Mutating a nanobody against a DUF4258 domain-containing protein

The target is a DUF4258 domain-containing protein from Candidatus Lindowbacteria bacterium RIFCSPLOWO2_12_FULL_62_27.

Target sequence: MTIIITRNAAMHILKHAVSTQEIRQAERDPVRVIARSRAAFNIVYARTHAGRLLVIVIERRPAGQFLITARDMAPWEKRFYRKKRKTRREDETD

Starting nanobody, numbered sequentially along the chain: QVQLVESGGGLVQVGGSLRLSCVVSGSLFSLLAVGWYRQAPGKRREMVADIDDVGSTKYAGSVKGRFTISRDNAKKTSYLQMNNVKPEDTGVYYCRLGIFTSYWGQGTQVTVSS

Every structure and every effect of a mutation described here is a computed prediction, not a measurement.

Against the incumbent, initially the starting nanobody, D53L + F100S likely loses heavily on binding. In CDR2, D53 hydrogen-bonds to target H12, H16 and T69, while in CDR3, F100 rests against target E59, R61, F66 and I68. Leucine cannot form those bonds and serine is too small to replace the ring, so either mutation may explain why the candidate has no reliable pose.

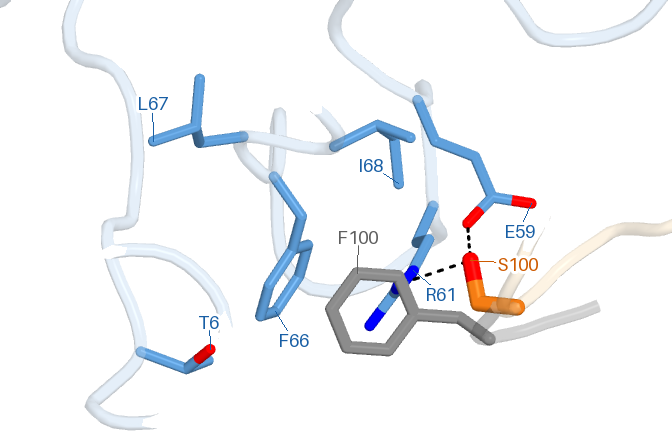
F100S beside target E59, R61, F66 and I68, with the old side chain gray, the new one orange and target residues blue. Here and below, any dashes link polar atoms that lie close in one sampled model; the text counts only contacts that most of the models share.

Probably, L32F + F100W leaves the binder holding the target much less tightly. L32, in CDR1, lies against target F41. Both mutations enlarge a hydrophobic side chain already in contact, so crowding is plausible, but the binding mode is too uncertain to show where.

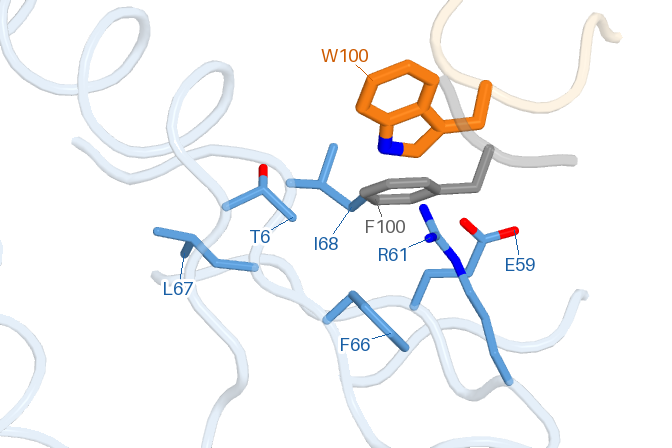
F100W with target E59, R61, F66 and I68.

The predicted effect of L28Y + Y103G on binding, judged against the incumbent, is a reduction. L28 in CDR1 and Y103 in CDR3 both touch target F41, and the candidate cannot be placed with confidence. Added bulk at one position or the missing ring at the other could disturb the enclosure of F41.

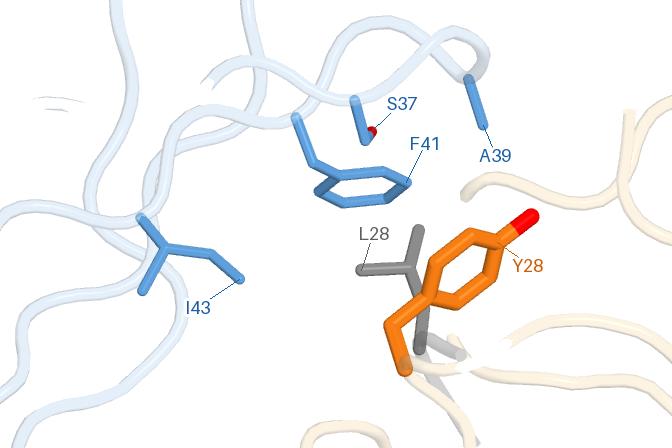
L28Y, laid onto the incumbent's pose, near target S37, A39, F41 and I43.

L31Y + D52S makes predicted binding weaker. L31 in CDR1 covers target I43 and V57, while D52 in CDR2 lies against target H12 and forms a salt bridge with K15. No dependable pose emerges. Serine gives up the charge pairing and tyrosine needs more room, but their effects cannot be separated.

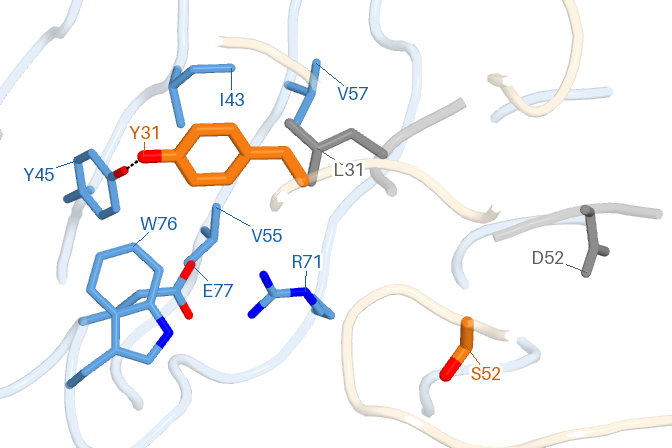
The L31Y + D52S candidate, with target I43, V57 and R71 among the residues drawn.

Against the incumbent, the L32D variant loses by a wide margin on predicted affinity, and its placement is uncertain. A carboxylate replaces the leucine that meets target F41. This lone mutation suggests that the site needs nonpolar contact, since an aromatic ring offers little compensation for stripping water from a negative charge.

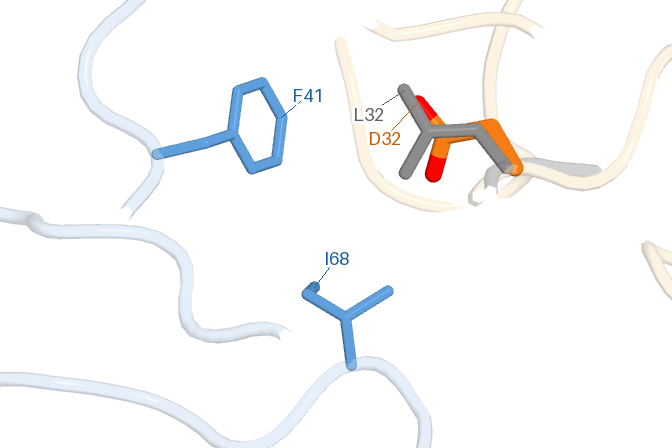
L32D, laid onto the incumbent's pose, beside target F41 and I68.

S56G likely loses to the incumbent on binding. S56 in CDR2 only grazes target K15, so the contacts hardly explain the decline or the lack of a convincing pose. Glycine may make the loop too flexible.

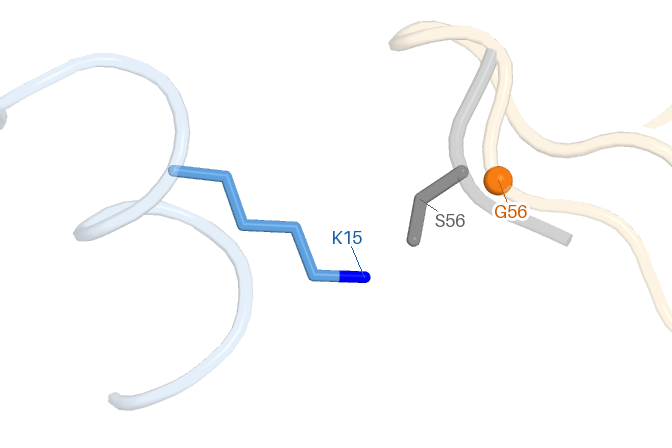
S56G near target K15.

Probably, L31I + L32Y leaves the binder gripping the target far more loosely. The original leucines meet target I43 and V57, and F41, respectively. Isoleucine branches closer to the backbone and tyrosine adds a large ring, so shape may matter as well as hydrophobicity, although no trustworthy pose is available to confirm this.

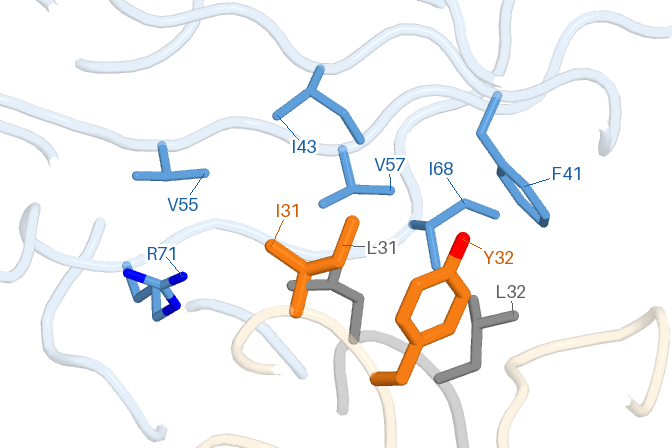
L31I + L32Y with target F41, I43, V57 and I68.

For A33S, the expected effect on binding is a reduction. A33 in CDR1 has no persistent contact with the target, and the candidate has no well-defined binding mode. The contacts do not account for this result.

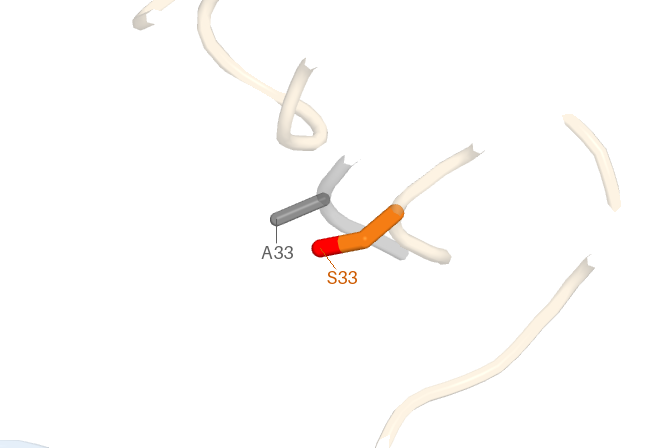
A33S, with no target residue near enough to be drawn.

L28I + Y103R makes modelled binding much weaker and leaves the pose unresolved. Two neighbours of target F41 change together, one in its branching and the other from an aromatic ring to a flexible cation. Either could spoil the fit, and arginine may also be unwelcome on a surface already rich in basic residues.

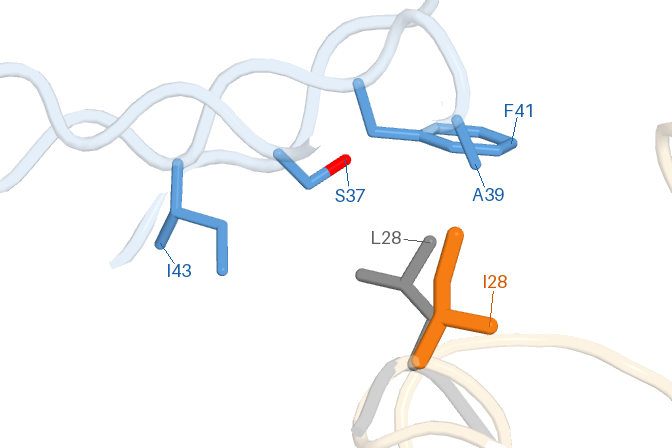
L28I, laid onto the incumbent's pose, near target S37, A39, F41 and I43.

Against the incumbent, the L31N + I99L variant roughly ties on predicted affinity and is not retained. N31 keeps the contact with target V57, gives up I43 and gains a hydrogen bond to R71. In CDR3, L99 lacks the contact that I99 makes with target I68, and the binder's F100 loses both F66 and I68. A polar gain may be offsetting lost packing.

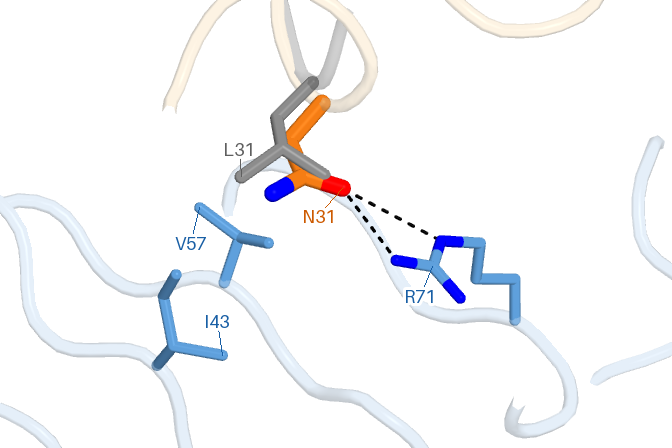
L31N with target I43, V57 and R71.

D52L + F100L likely loses badly to the incumbent on binding. Leucine at 52 cannot pair with target K15, and leucine at 100 offers less surface than phenylalanine to the patch around target F66 and I68. With no credible pose, neither can be singled out.

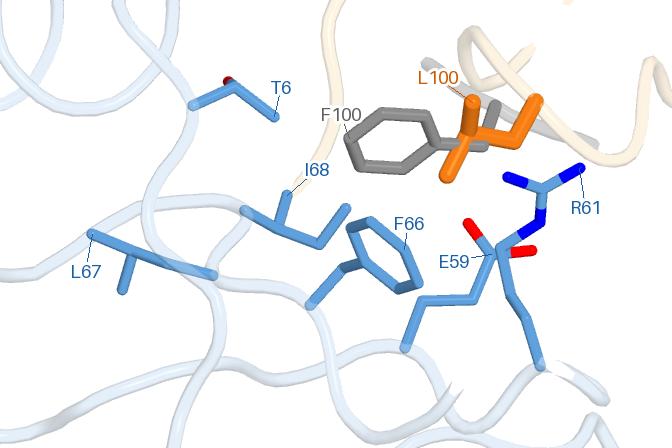
F100L, laid onto the incumbent's pose, among target E59, R61, F66 and I68.

Probably, L32D + Y103F leaves the binder attached much less tightly. Both positions border target F41, and the candidate's placement is doubtful. L32D alone already produces a large predicted loss, so this says little about removing the hydroxyl of Y103.

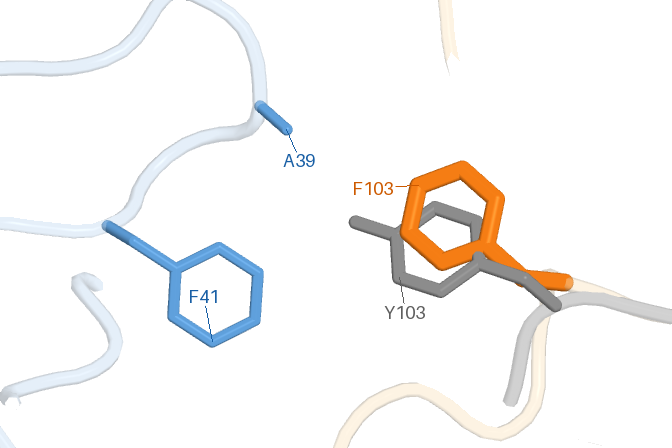
Y103F, laid onto the incumbent's pose, beside target A39 and F41.

The computed effect of F100W alone on binding is about neutral, and the incumbent stays. W100 keeps target E59 and R61 but loses F66 and I68, and the binder's I99 also loses I68. The larger ring may compensate through the contacts it retains. This tolerance suggests that the decline with L32F + F100W arises from L32F or from the combination.

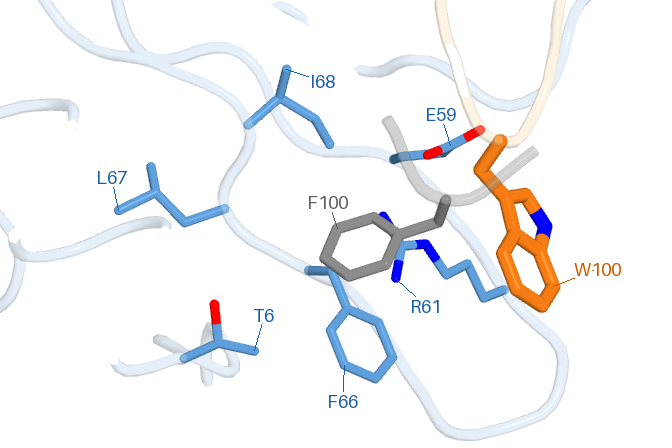
F100W as a single mutation, with target E59, R61, F66 and I68.

L28Y + F100I is predicted to make binding much weaker, with no settled pose. Tyrosine enlarges a side chain next to target F41, while isoleucine removes the flat ring lying against target E59 and R61. The result fits an aromatic preference at 100, though L28Y may contribute.

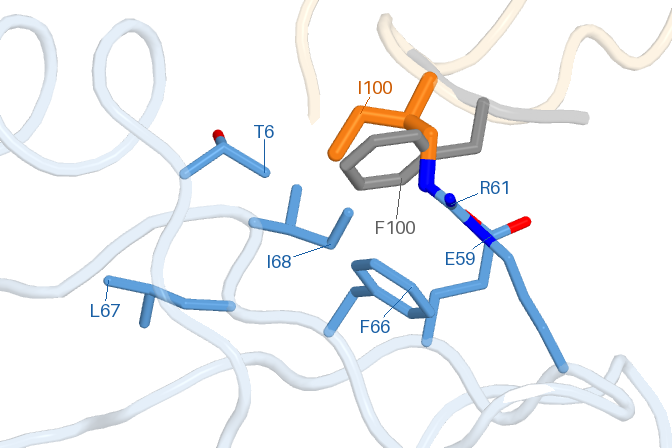
F100I among target E59, R61, F66 and I68.

Against the incumbent, the F100P + Y103T variant loses heavily on predicted affinity. CDR3 gives up the rings that meet target F66 and I68 at one position and F41 at the other. Proline may also distort the backbone beside the binder's T101, which hydrogen-bonds to target E59, but the pose is too uncertain to tell.

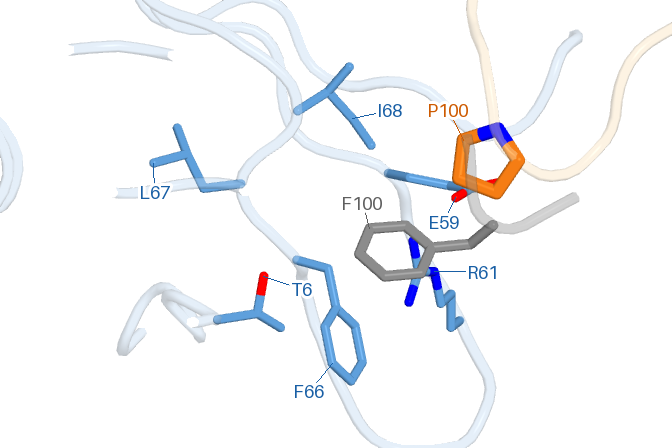
F100P with target E59, R61, F66 and I68.

L31D + S102A likely wins on binding against the incumbent, and both mutations are carried forward. D31 still touches target V57 but exchanges the I43 contact for a salt bridge with R71, the residue that N31 reaches with a neutral hydrogen bond. Position 102 in CDR3 makes no lasting contact before or after. The charge pair is therefore the more plausible cause, although it is not isolated.

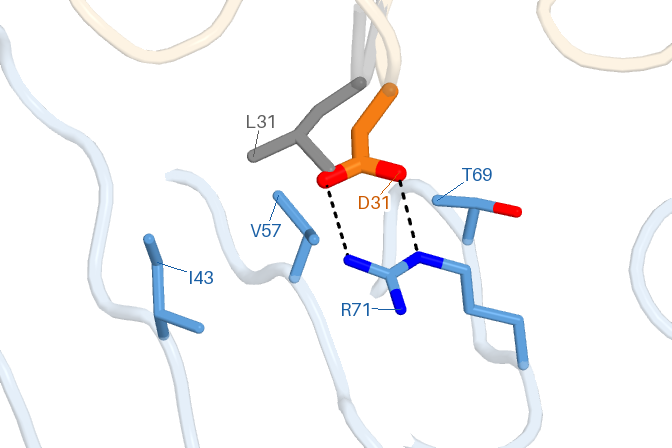
L31D with target I43, V57, T69 and R71.

Probably, G26F leaves the binder holding the target more tightly, and this candidate becomes the incumbent. G26 in CDR1 has no stable contact, whereas F26 lies against target A39 and F41. The gain belongs to this one mutation and presumably comes from burying more nonpolar surface around F41.

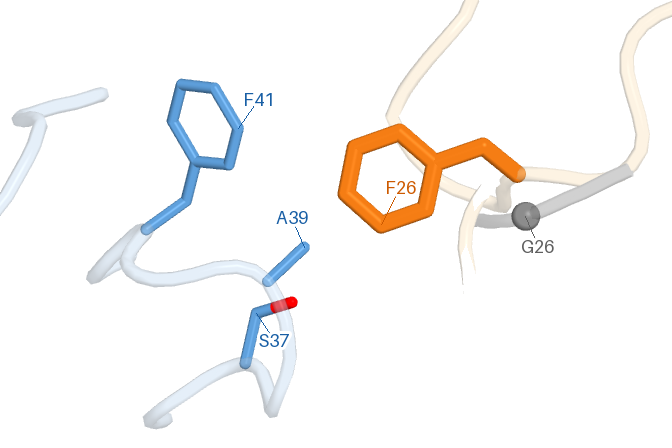
G26F beside target S37, A39 and F41.

The predicted effect of S56D + I99V on binding is an improvement, and both mutations join the incumbent. Where serine only brushes target K15, D56 lies against it and forms a salt bridge, alongside that of the binder's D52. V99 preserves the contact with target I68. The added charge pair is an appealing explanation, but the smaller valine may also help.

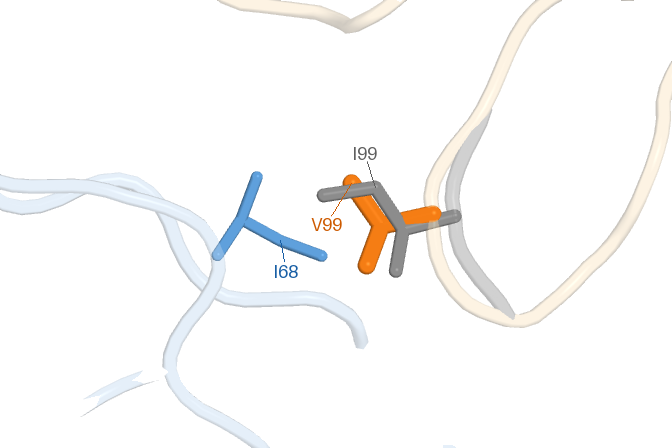
I99V next to target I68.

F26G + D31L makes predicted binding much weaker, and is discarded. Glycine removes the ring that now rests on target R38 and F41, and L31 recovers target I43 at the cost of the R71 salt bridge. Elsewhere, V99 loses target I68 and F100 loses target T6 and F66. New packing of D53 on target T69 and T101 on target F41 apparently cannot compensate, which supports the joint value of F26 and D31.

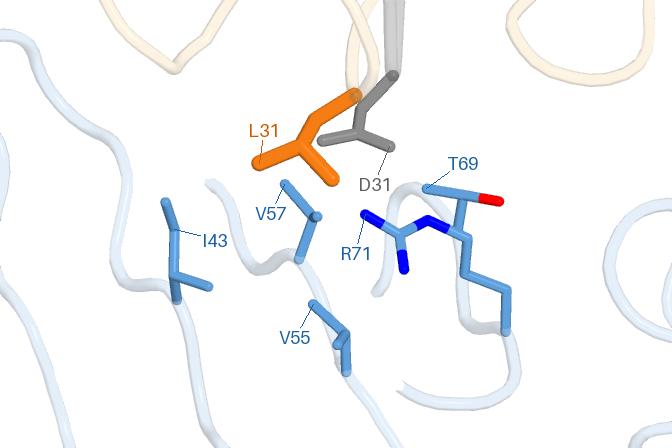
D31L with target I43, V57, T69 and R71.

The best design overall is G26F + L31D + S56D + I99V + S102A, which has a confidently modelled interface and is predicted to bind far better than the starting nanobody.

Its sequence is: QVQLVESGGGLVQVGGSLRLSCVVSFSLFSDLAVGWYRQAPGKRREMVADIDDVGDTKYAGSVKGRFTISRDNAKKTSYLQMNNVKPEDTGVYYCRLGVFTAYWGQGTQVTVSS

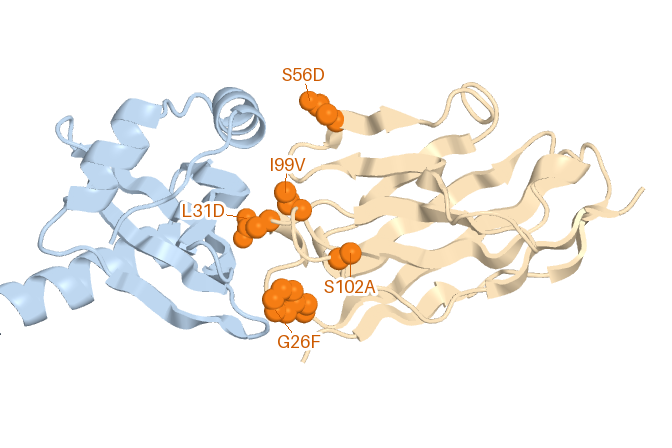
The final complex, with the target pale blue, the binder pale orange and the side chains that differ from the start as orange spheres.

The predictions favor a binder that surrounds target F41 with nonpolar side chains: phenylalanine at 26, leucines at 28 and 32, and tyrosine at 103. Around target E59, R61, F66 and I68, they favor an aromatic residue at 100, either phenylalanine or tryptophan, flanked by valine or isoleucine at 99 and the hydrogen-bonding T101. They also favor aspartates facing the target's basic and polar groups, with D31 at R71, D52 and D56 at K15, and D53 at H12, H16 and T69, while the binder's V54 covers target K15 and H16.

The clearest mutations to avoid are aspartate at 32, serine at 33 and glycine at 56, each unfavorable by itself in the models. Paired mutations also argue, less directly, against rings at 32, replacing L28, removing the charge at 52 or 53, and nonaromatic residues at 100 or 103.